Editing a minibinder against a bacterial tRNA methyltransferase

The target is a putative bacterial tRNA (cytidine(34)-2'-O)-methyltransferase. Its site is a largely nonpolar patch of helices and loops that also presents several positively charged side chains. A 63-residue minibinder meets it mainly through its second and third helices.

Target sequence: MLHVALLEPQIAPNTGNIARLCAACGARLHLIGRLGFRLDERSLRRAGVDYWESVDLVRHADWGEFAQSIAPRRLLLFTAQGGTNYAEFAYRDEDCLVLGNESDGLPRGLLAEAGQIVLHIPMPTGKVRSLNLATAAGIAMYEALRQLRSVKTALS

Starting binder: QEVITDPKMLELFEKAMKDPSAENMKEFMIYVDEQFFEGKISDEQMFEIFEFLFKSLKEKLNN

The predicted pose of the binder on its target:
């Protein structure tokens, strides 16, 4: 099973879209810290999440609580620049794809810690704009599932 | 198939369906993201397109 973790997501439609992708793929969604939106059925329905009861969702008060609960699984930290090409990385079952929020990404202190696995999604030449969070999550999730040969099973 | 009506988007979708490599899937999803950023599709439409992509791949892989 893959895990997807969002650090302090700010835009409800992005989180809703990622939640629905997680439900479709059988991935567990982790929401870490303060959200920029209310997490209630009405707000999620406005974000287009029609399958909320199918979403395997865990909330964590902060990064420390999340990191303790997810151990010993690998944390794969996605950033706009630096780290290993996401498609050249060798994924394992139980890996956790970690994305930052729409405003700030992941904290530089976290990305700089020793032993971190940092990945990026290469953009076409001349493209400097950051991807929408849901697009980044979809690209990363698909490649991880493709490598695990779980695409057929996870898209059940 | 009415979910995807843009000719370029359809071209990239068919390419990804023929060969669902990391590069072809990324190329399609980036194009959809560009359409959303430019205001040509809503966030709801972007989600429907991504859901359609994953559902279509599931059908193809099951056949």
């Amino acid at each position: 099973m893959l895990h997807v973790a969002l650090l302090e997501p700010q835009i409800a439609p992005n989180t809703g879209n990622i939640a629905r992708l997680c439900a479709a793929c059988g991935a567990r969604l982790h929401l870490i810290g303060r959200l920029g939106f209310r997490l209630d059925e009405r707000s999620l329905r406005r974000a287009g999440v029609d399958y909320w009861e199918s979403v395997d969702l865990v909330r964590h008060a902060d990064w420390g609580e999340f990191a303790q609960s997810i151990a010993p699984r690998r944390l794969l930290l996605f950033t706009a620049q630096g780290g290993t090409n996401y498609a050249e990385f060798a994924y394992r079952d139980e890996d956790c794809l970690v994305l930052g929020n729409e405003s700030d990404g992941l904290p530089r202190g976290l990305l700089a810690e020793a032993g971190q696995i940092v990945l990026h999604i290469p953009m076409p030449t001349g493209k400097v704009r950051s991807l929408n969070l849901a697009t980044a999550a979809g690209i990363a999730m698909y490649e991880a599932l493709r490598q695990l040969r779980s695409v057929k099973t996870a898209l059940s | 198939q009415e979910v995807i009506t843009d000719p370029k988007m359809l071209e990239l979708f068919e390419k990804a369906m023929k060969d669902p490599s990391a590069e072809n899937m990324k190329e399609f999803m980036i194009y959809v993201d560009e359409q959303f950023f430019e205001g040509k599709i809503s966030d709801e439409q972007m989600f429907e397109i991504f859901e359609f992509l994953f559902k279509s791949l599931k059908e193809k892989l099951n056949n």

All structures and outcomes here are computed predictions, not measurements. Each trial edits the best design so far and is compared with it. Edited residues belong to the binder, and the partners they touch belong to the target.

1. Leucine goes in place of Met25, isoleucine in place of Phe37 and proline in place of Glu44. Met25 rests on target Tyr142 and Phe37 on Arg129, while Glu44 has no steady partner. Predicted affinity is lower, and the edits are dropped. Ile37 still meets Arg129, but Leu25 leaves Tyr142 and only grazes Arg146. That loss, or a proline straining helix 3, could be responsible.

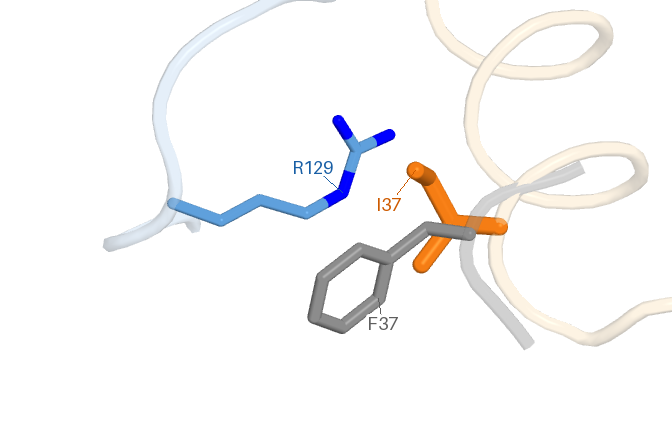
Isoleucine (orange) in place of Phe37 (gray), with target Arg129 (blue). Each close-up shows one of several predicted models, with close polar atoms joined by dashes; the description keeps to bonds found in a majority of the models.

2. This trial puts leucine in place of both Phe36 and Lys58, and lysine in place of Phe37. Phe36 brushes target Asn132, Phe37 lies against Arg129, and Lys58 contacts Leu155 and Ser156. Predicted affinity is about the same, so nothing is kept. Lys37 hydrogen-bonds to the Ser130 backbone and Leu58 finds Cys25, but binder Asp33 loses its Arg129 salt bridge. Gains and losses may cancel.

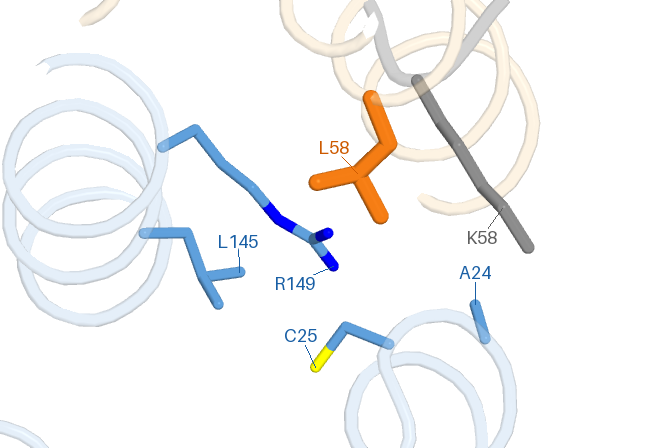
Leucine in place of Lys58 near target Ala24, Cys25, Leu145 and Arg149, with the old binder overlaid on the new pose.

3. Lysine in place of Phe37, the ring against target Arg129, is now tried alone. It is predicted to be harmless but is not adopted. The bond to the Ser130 backbone forms again, perhaps offsetting the salt bridges that binder Asp33 and Glu34 lose with Arg129.

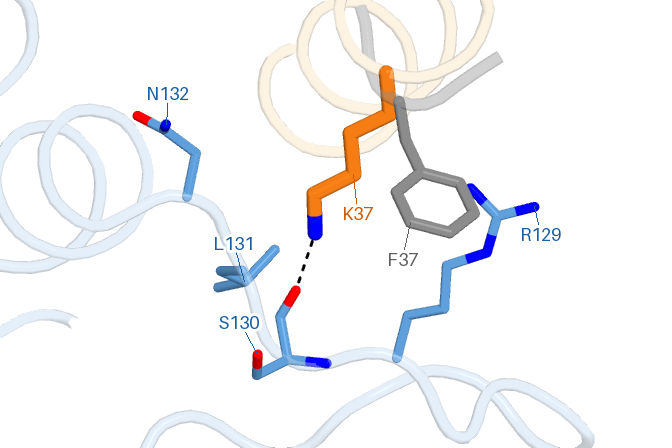
Lysine in place of Phe37, with target Arg129, Ser130, Leu131 and Asn132.

4. The only edit is leucine in place of Phe36, which skims target Asn132 from helix 2. Predicted affinity increases, and Leu36 is carried forward. It now sits firmly against Asn132, suggesting that the smaller, branched side chain fits this loop better than a ring.

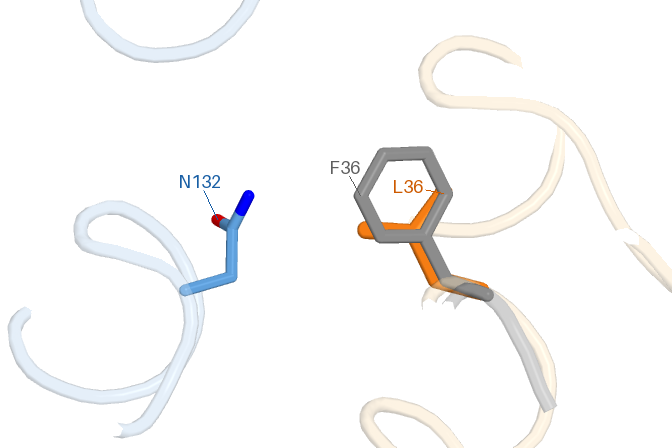
Leucine in place of Phe36, beside target Asn132.

5. Asparagine goes in place of both Asp33 and Phe47, and arginine in place of Phe37. Asp33 forms a salt bridge with target Arg129, touches Leu131 and hydrogen-bonds to Asn132 and Thr135. Phe37 leans on Arg129, and Phe47 on Arg20 and Leu21. The result is a far poorer predicted binder and is discarded. Asn33 keeps the hydrogen bonds but loses the salt bridge, Arg37 puts positive charge beside Arg129, and Asn47 meets Asn17 and Arg20. Binder Leu36 also loses Asn132. Trading attraction for repulsion at Arg129 is a plausible cause, though no edit is isolated.

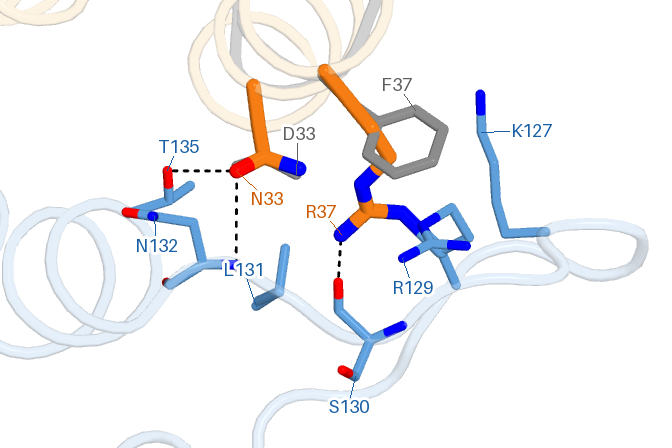
Asparagine in place of Asp33 and arginine in place of Phe37, near target Arg129, Ser130, Asn132 and Thr135.

6. Methionine is tried in place of Ile30, which contacts target Met123, Pro124 and Lys127. Predicted affinity holds steady, and Ile30 stays. The longer side chain gives up Lys127 and reaches Leu131 and Ile139, apparently an even exchange.

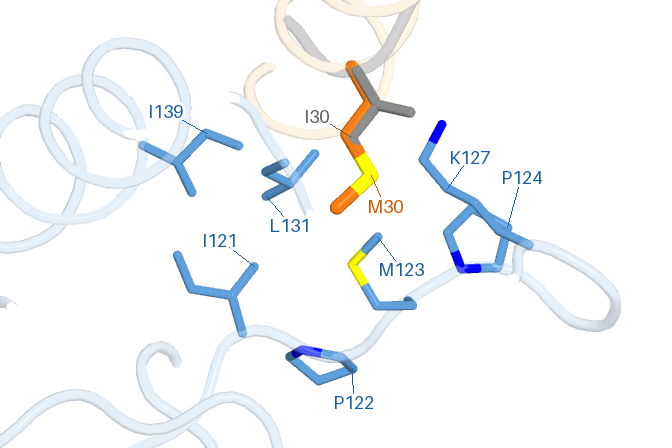
Methionine in place of Ile30, among target Met123, Pro124, Lys127, Leu131 and Ile139.

7. Methionine in place of Ile30 returns, with glycine in place of Phe47 and aspartate in place of Asn62. Ile30 touches the target's Met123 loop, Phe47 touches Arg20 and Leu21, and Asn62 touches Lys152. This version outperforms in silico, and all three edits are kept. Met30 again reaches Leu131 and Ile139, Gly47 makes little contact, and salt bridges join Asp62 to Arg149 and binder Glu51 to Arg20. Since Met30 alone is neutral, the likelier causes are extra room near Arg20 or the added negative charge.

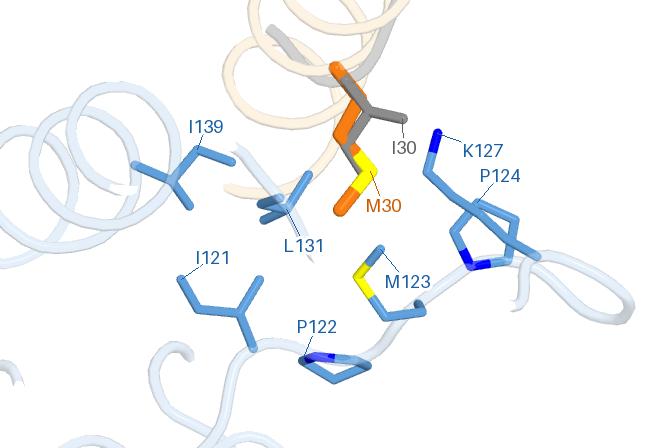
Methionine in place of Ile30, with target Met123, Pro124, Leu131 and Ile139.

8. Leucine goes in place of both Met29 and Lys58, and aspartate in place of Glu44. Met29 covers target Gly138 and Ile139, while Glu44 only grazes Arg20 and Gly48, as Lys58 does Ala24 and Arg149. Predicted affinity hardly moves, and the edits are set aside. Leu29 retains Ile139 and Leu58 meets Cys25. Asp44 pairs with Arg20 as binder Glu51 lets go, so one salt bridge seems simply to replace another.

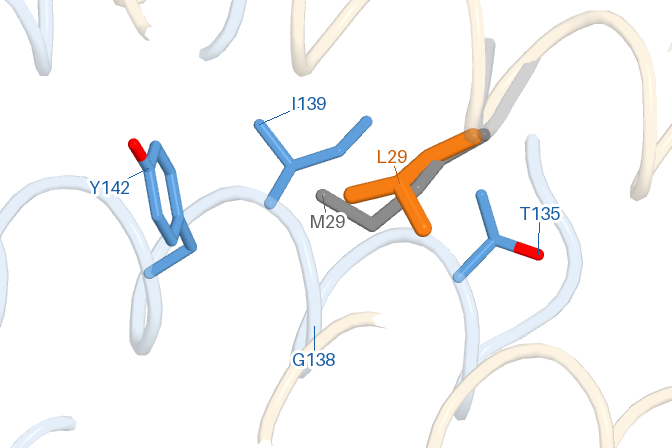
Leucine in place of Met29, near target Thr135, Gly138, Ile139 and Tyr142.

9. The edits are tyrosine in place of Glu34, proline in place of Asp43 and valine in place of Leu57. Glu34 pairs with target Lys127 and Arg129, Asp43 contacts Pro13 and Asn17, and Leu57 contacts Tyr142. The set is predicted to be harmless and is not retained. Pro43 and Val57 preserve their contacts, whereas Tyr34 loses both salt bridges, which suggests those bridges are dispensable.

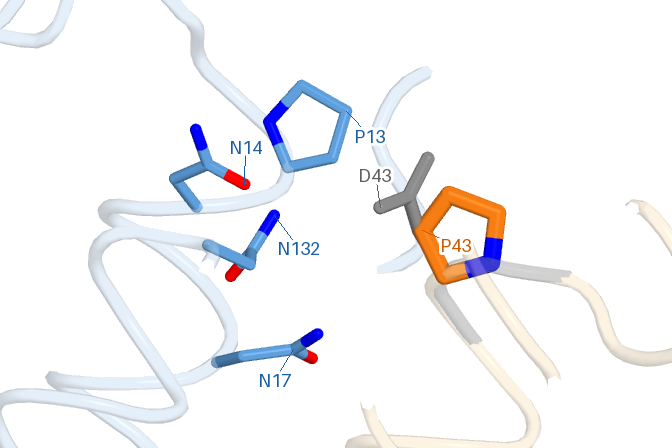
Proline in place of Asp43, with target Pro13, Asn14, Asn17 and Asn132.

10. Glutamine goes in place of Lys26, histidine in place of Phe54 and methionine in place of Leu61. Lys26 contacts target Tyr86, Pro122 and Ile139; Phe54 nestles among Leu21, Gly138, Met141, Tyr142 and Leu145; Leu61 meets Arg149. Predicted affinity is similar, so the best design so far stands. Gln26 and Met61 keep their partners, with Gln26 adding a hydrogen bond to Tyr86. His54 touches Cys25 and Tyr142 and bonds to the Ala24 backbone. New polar contacts may compensate for lost nonpolar ones.

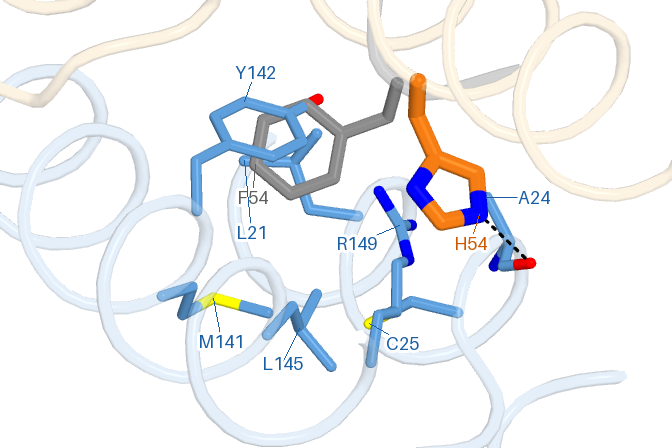
Histidine in place of Phe54, among target Leu21, Ala24, Cys25 and Tyr142.

11. This trial has proline in place of Ala22, phenylalanine in place of Gly47 and asparagine in place of Asp62. The Ala22 backbone bonds to target Tyr86, Gly47 skims Asn17 and Arg20, and Asp62 pairs with Arg149. Predicted affinity decreases sharply, and the edits are rejected. Pro22 lies against Glu143 and Arg146 instead, Phe47 presses on Asn17 and Arg20, and Asn62 has no stable partner. Binder Pro20 and Asp43 also lose backbone hydrogen bonds. The proline, the restored bulk or both may unseat the helices.

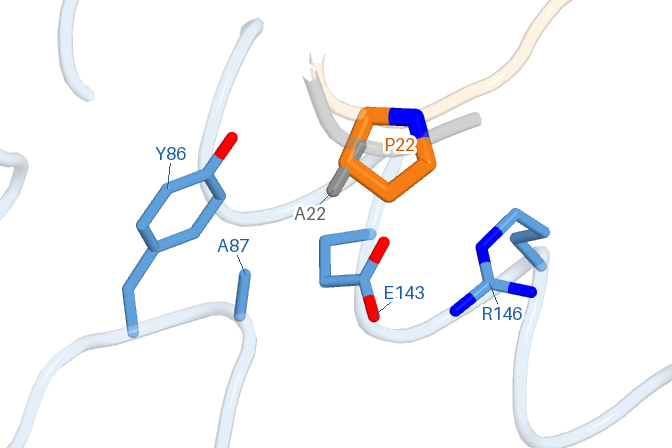
Proline in place of Ala22, near target Tyr86, Ala87, Glu143 and Arg146.

12. Arginine goes in place of Ala22, and proline in place of both Glu34 and Leu36. Ala22 bonds to target Tyr86, Glu34 pairs with Lys127 and Arg129, and Leu36 rests on Asn132. The design underperforms badly in silico and is dropped. It cannot be placed reliably on the target, so its contacts are unknown. Two nearby prolines probably disrupt helix 2, since proline lacks the backbone NH used in helical hydrogen bonds.

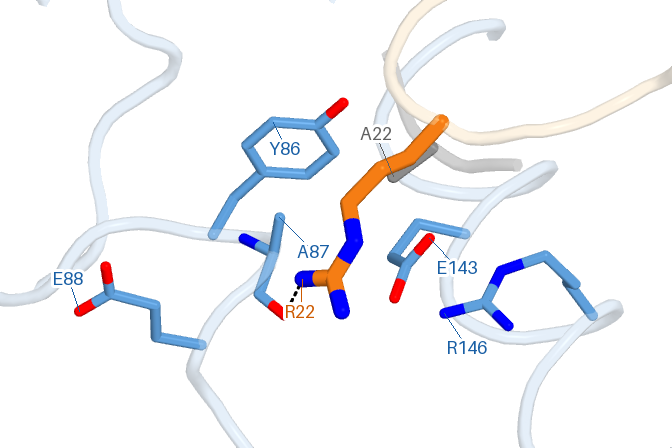
Arginine in place of Ala22, with target Tyr86, Glu88, Glu143 and Arg146.

13. Glutamate is tried in place of Lys58, which lightly touches target Ala24 and Arg149. Predicted affinity is essentially unchanged, and Lys58 stays. Glu58 makes the same faint contacts, probably too peripheral for charge to matter.

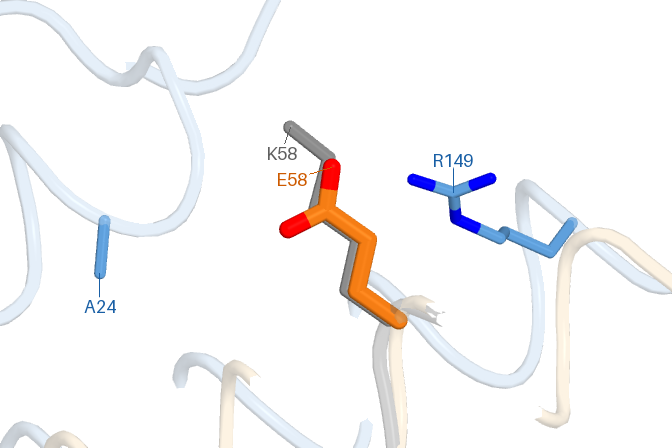
Glutamate in place of Lys58, near target Ala24 and Arg149.

14. Aspartate in place of Glu44, which brushes target Arg20 and Gly48, is tested alone. The edit is predicted to be harmless and is left out. Asp44 gains a salt bridge with Arg20, but the cost of shedding water from both charges may cancel the benefit.

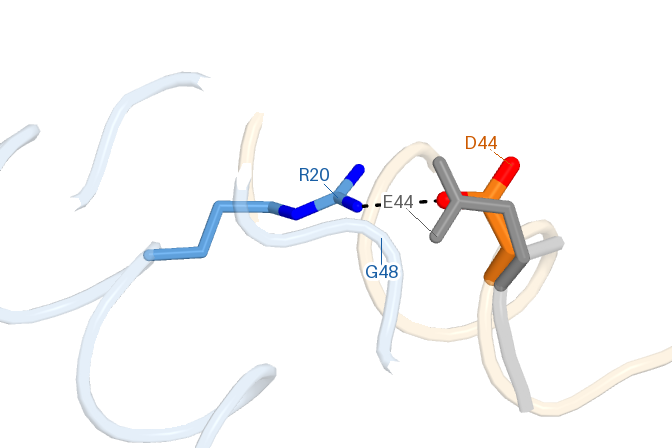
Aspartate in place of Glu44, with target Arg20 and Gly48.

15. Threonine goes in place of Gly47, which scarcely reaches target Asn17 and Arg20. This is predicted to be harmful, so glycine remains. Thr47 touches both and hydrogen-bonds to Asn17, so the contacts alone do not explain the drop. A side chain here may hinder the approach of helix 3, consistent with the trials involving phenylalanine and asparagine.

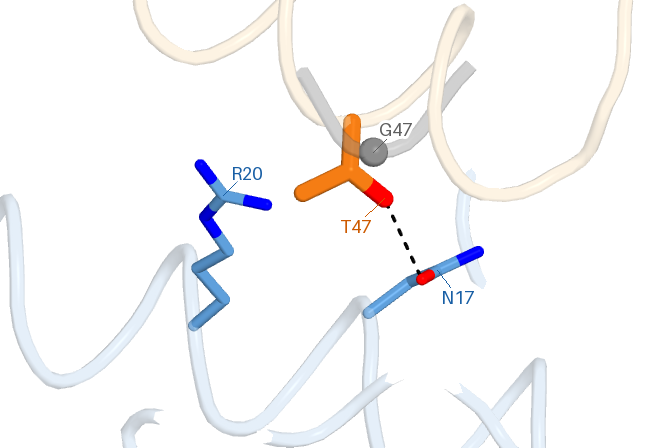
Threonine in place of Gly47, beside target Asn17 and Arg20.

16. The edits are phenylalanine in place of Asp43, histidine in place of Glu44 and glutamine in place of Lys58. Asp43 touches target Pro13 and bonds through its backbone to Asn17, while the others make only glancing contacts. Predicted affinity stays level, and none is kept. The contacts persist, suggesting that they depend little on these side chains.

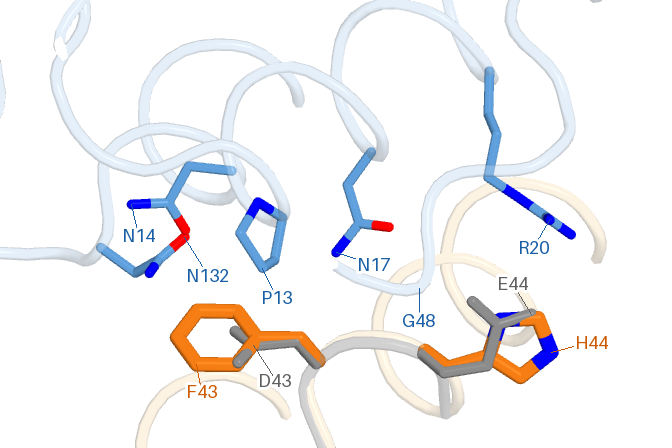
Phenylalanine in place of Asp43 and histidine in place of Glu44, near target Pro13, Asn17, Arg20 and Gly48.

17. Isoleucine goes in place of Pro20, lysine in place of Phe37 and asparagine in place of Asp62. The old residues contact target Tyr142, Arg129 and Arg149, respectively. The result is a comparable predicted binder and is not adopted. Ile20 meets Arg146 and Lys37 bonds to the Ser130 backbone, while binder positions 33 and 62 lose their salt bridges. Neither bridge appears essential here.

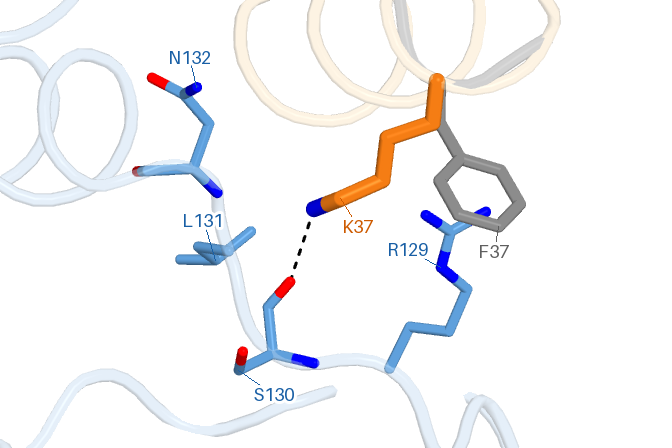
Lysine in place of Phe37, beside target Arg129, Ser130, Leu131 and Asn132.

The best design overall comes from trial 7 and has higher predicted affinity than the start. It carries methionine in place of Ile30, leucine in place of Phe36, glycine in place of Phe47 and aspartate in place of Asn62.

Final binder: QEVITDPKMLELFEKAMKDPSAENMKEFMMYVDEQLFEGKISDEQMGEIFEFLFKSLKEKLDN

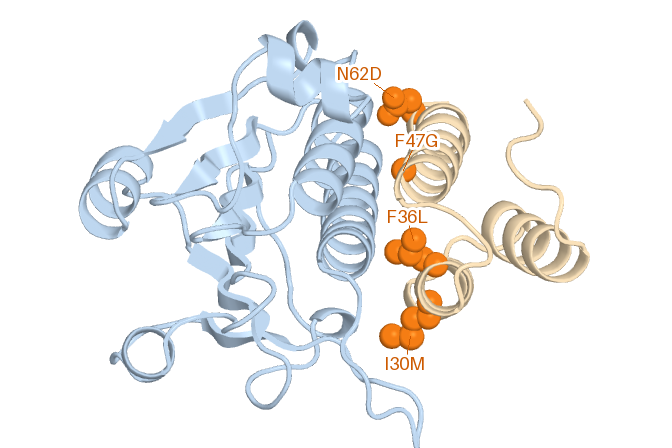
The final complex, with the target pale blue, the binder pale orange and side chains that differ from the start as orange spheres.

The predictions favor a mostly nonpolar binder face, with Met25, Met29, Met30, Phe50, Phe54 and Leu57 covering the patch around target Leu21, Ile139 and Tyr142. Binder Asp33 adds hydrogen bonds to Asn132 and Thr135. The clearest preferences concern size: leucine over phenylalanine at binder position 36, and glycine at 47. Acidic residues at binder positions 33, 34, 51 and 62 complement the target's positive charges, although individual salt bridges often seem expendable, and positions 43, 44 and 58 accept varied side chains.

On the less certain evidence of combined edits, the predictions also favor keeping binder Met25 against target Tyr142, avoiding prolines in helix 2, and not pairing a neutral residue at 33 with a positive one at 37.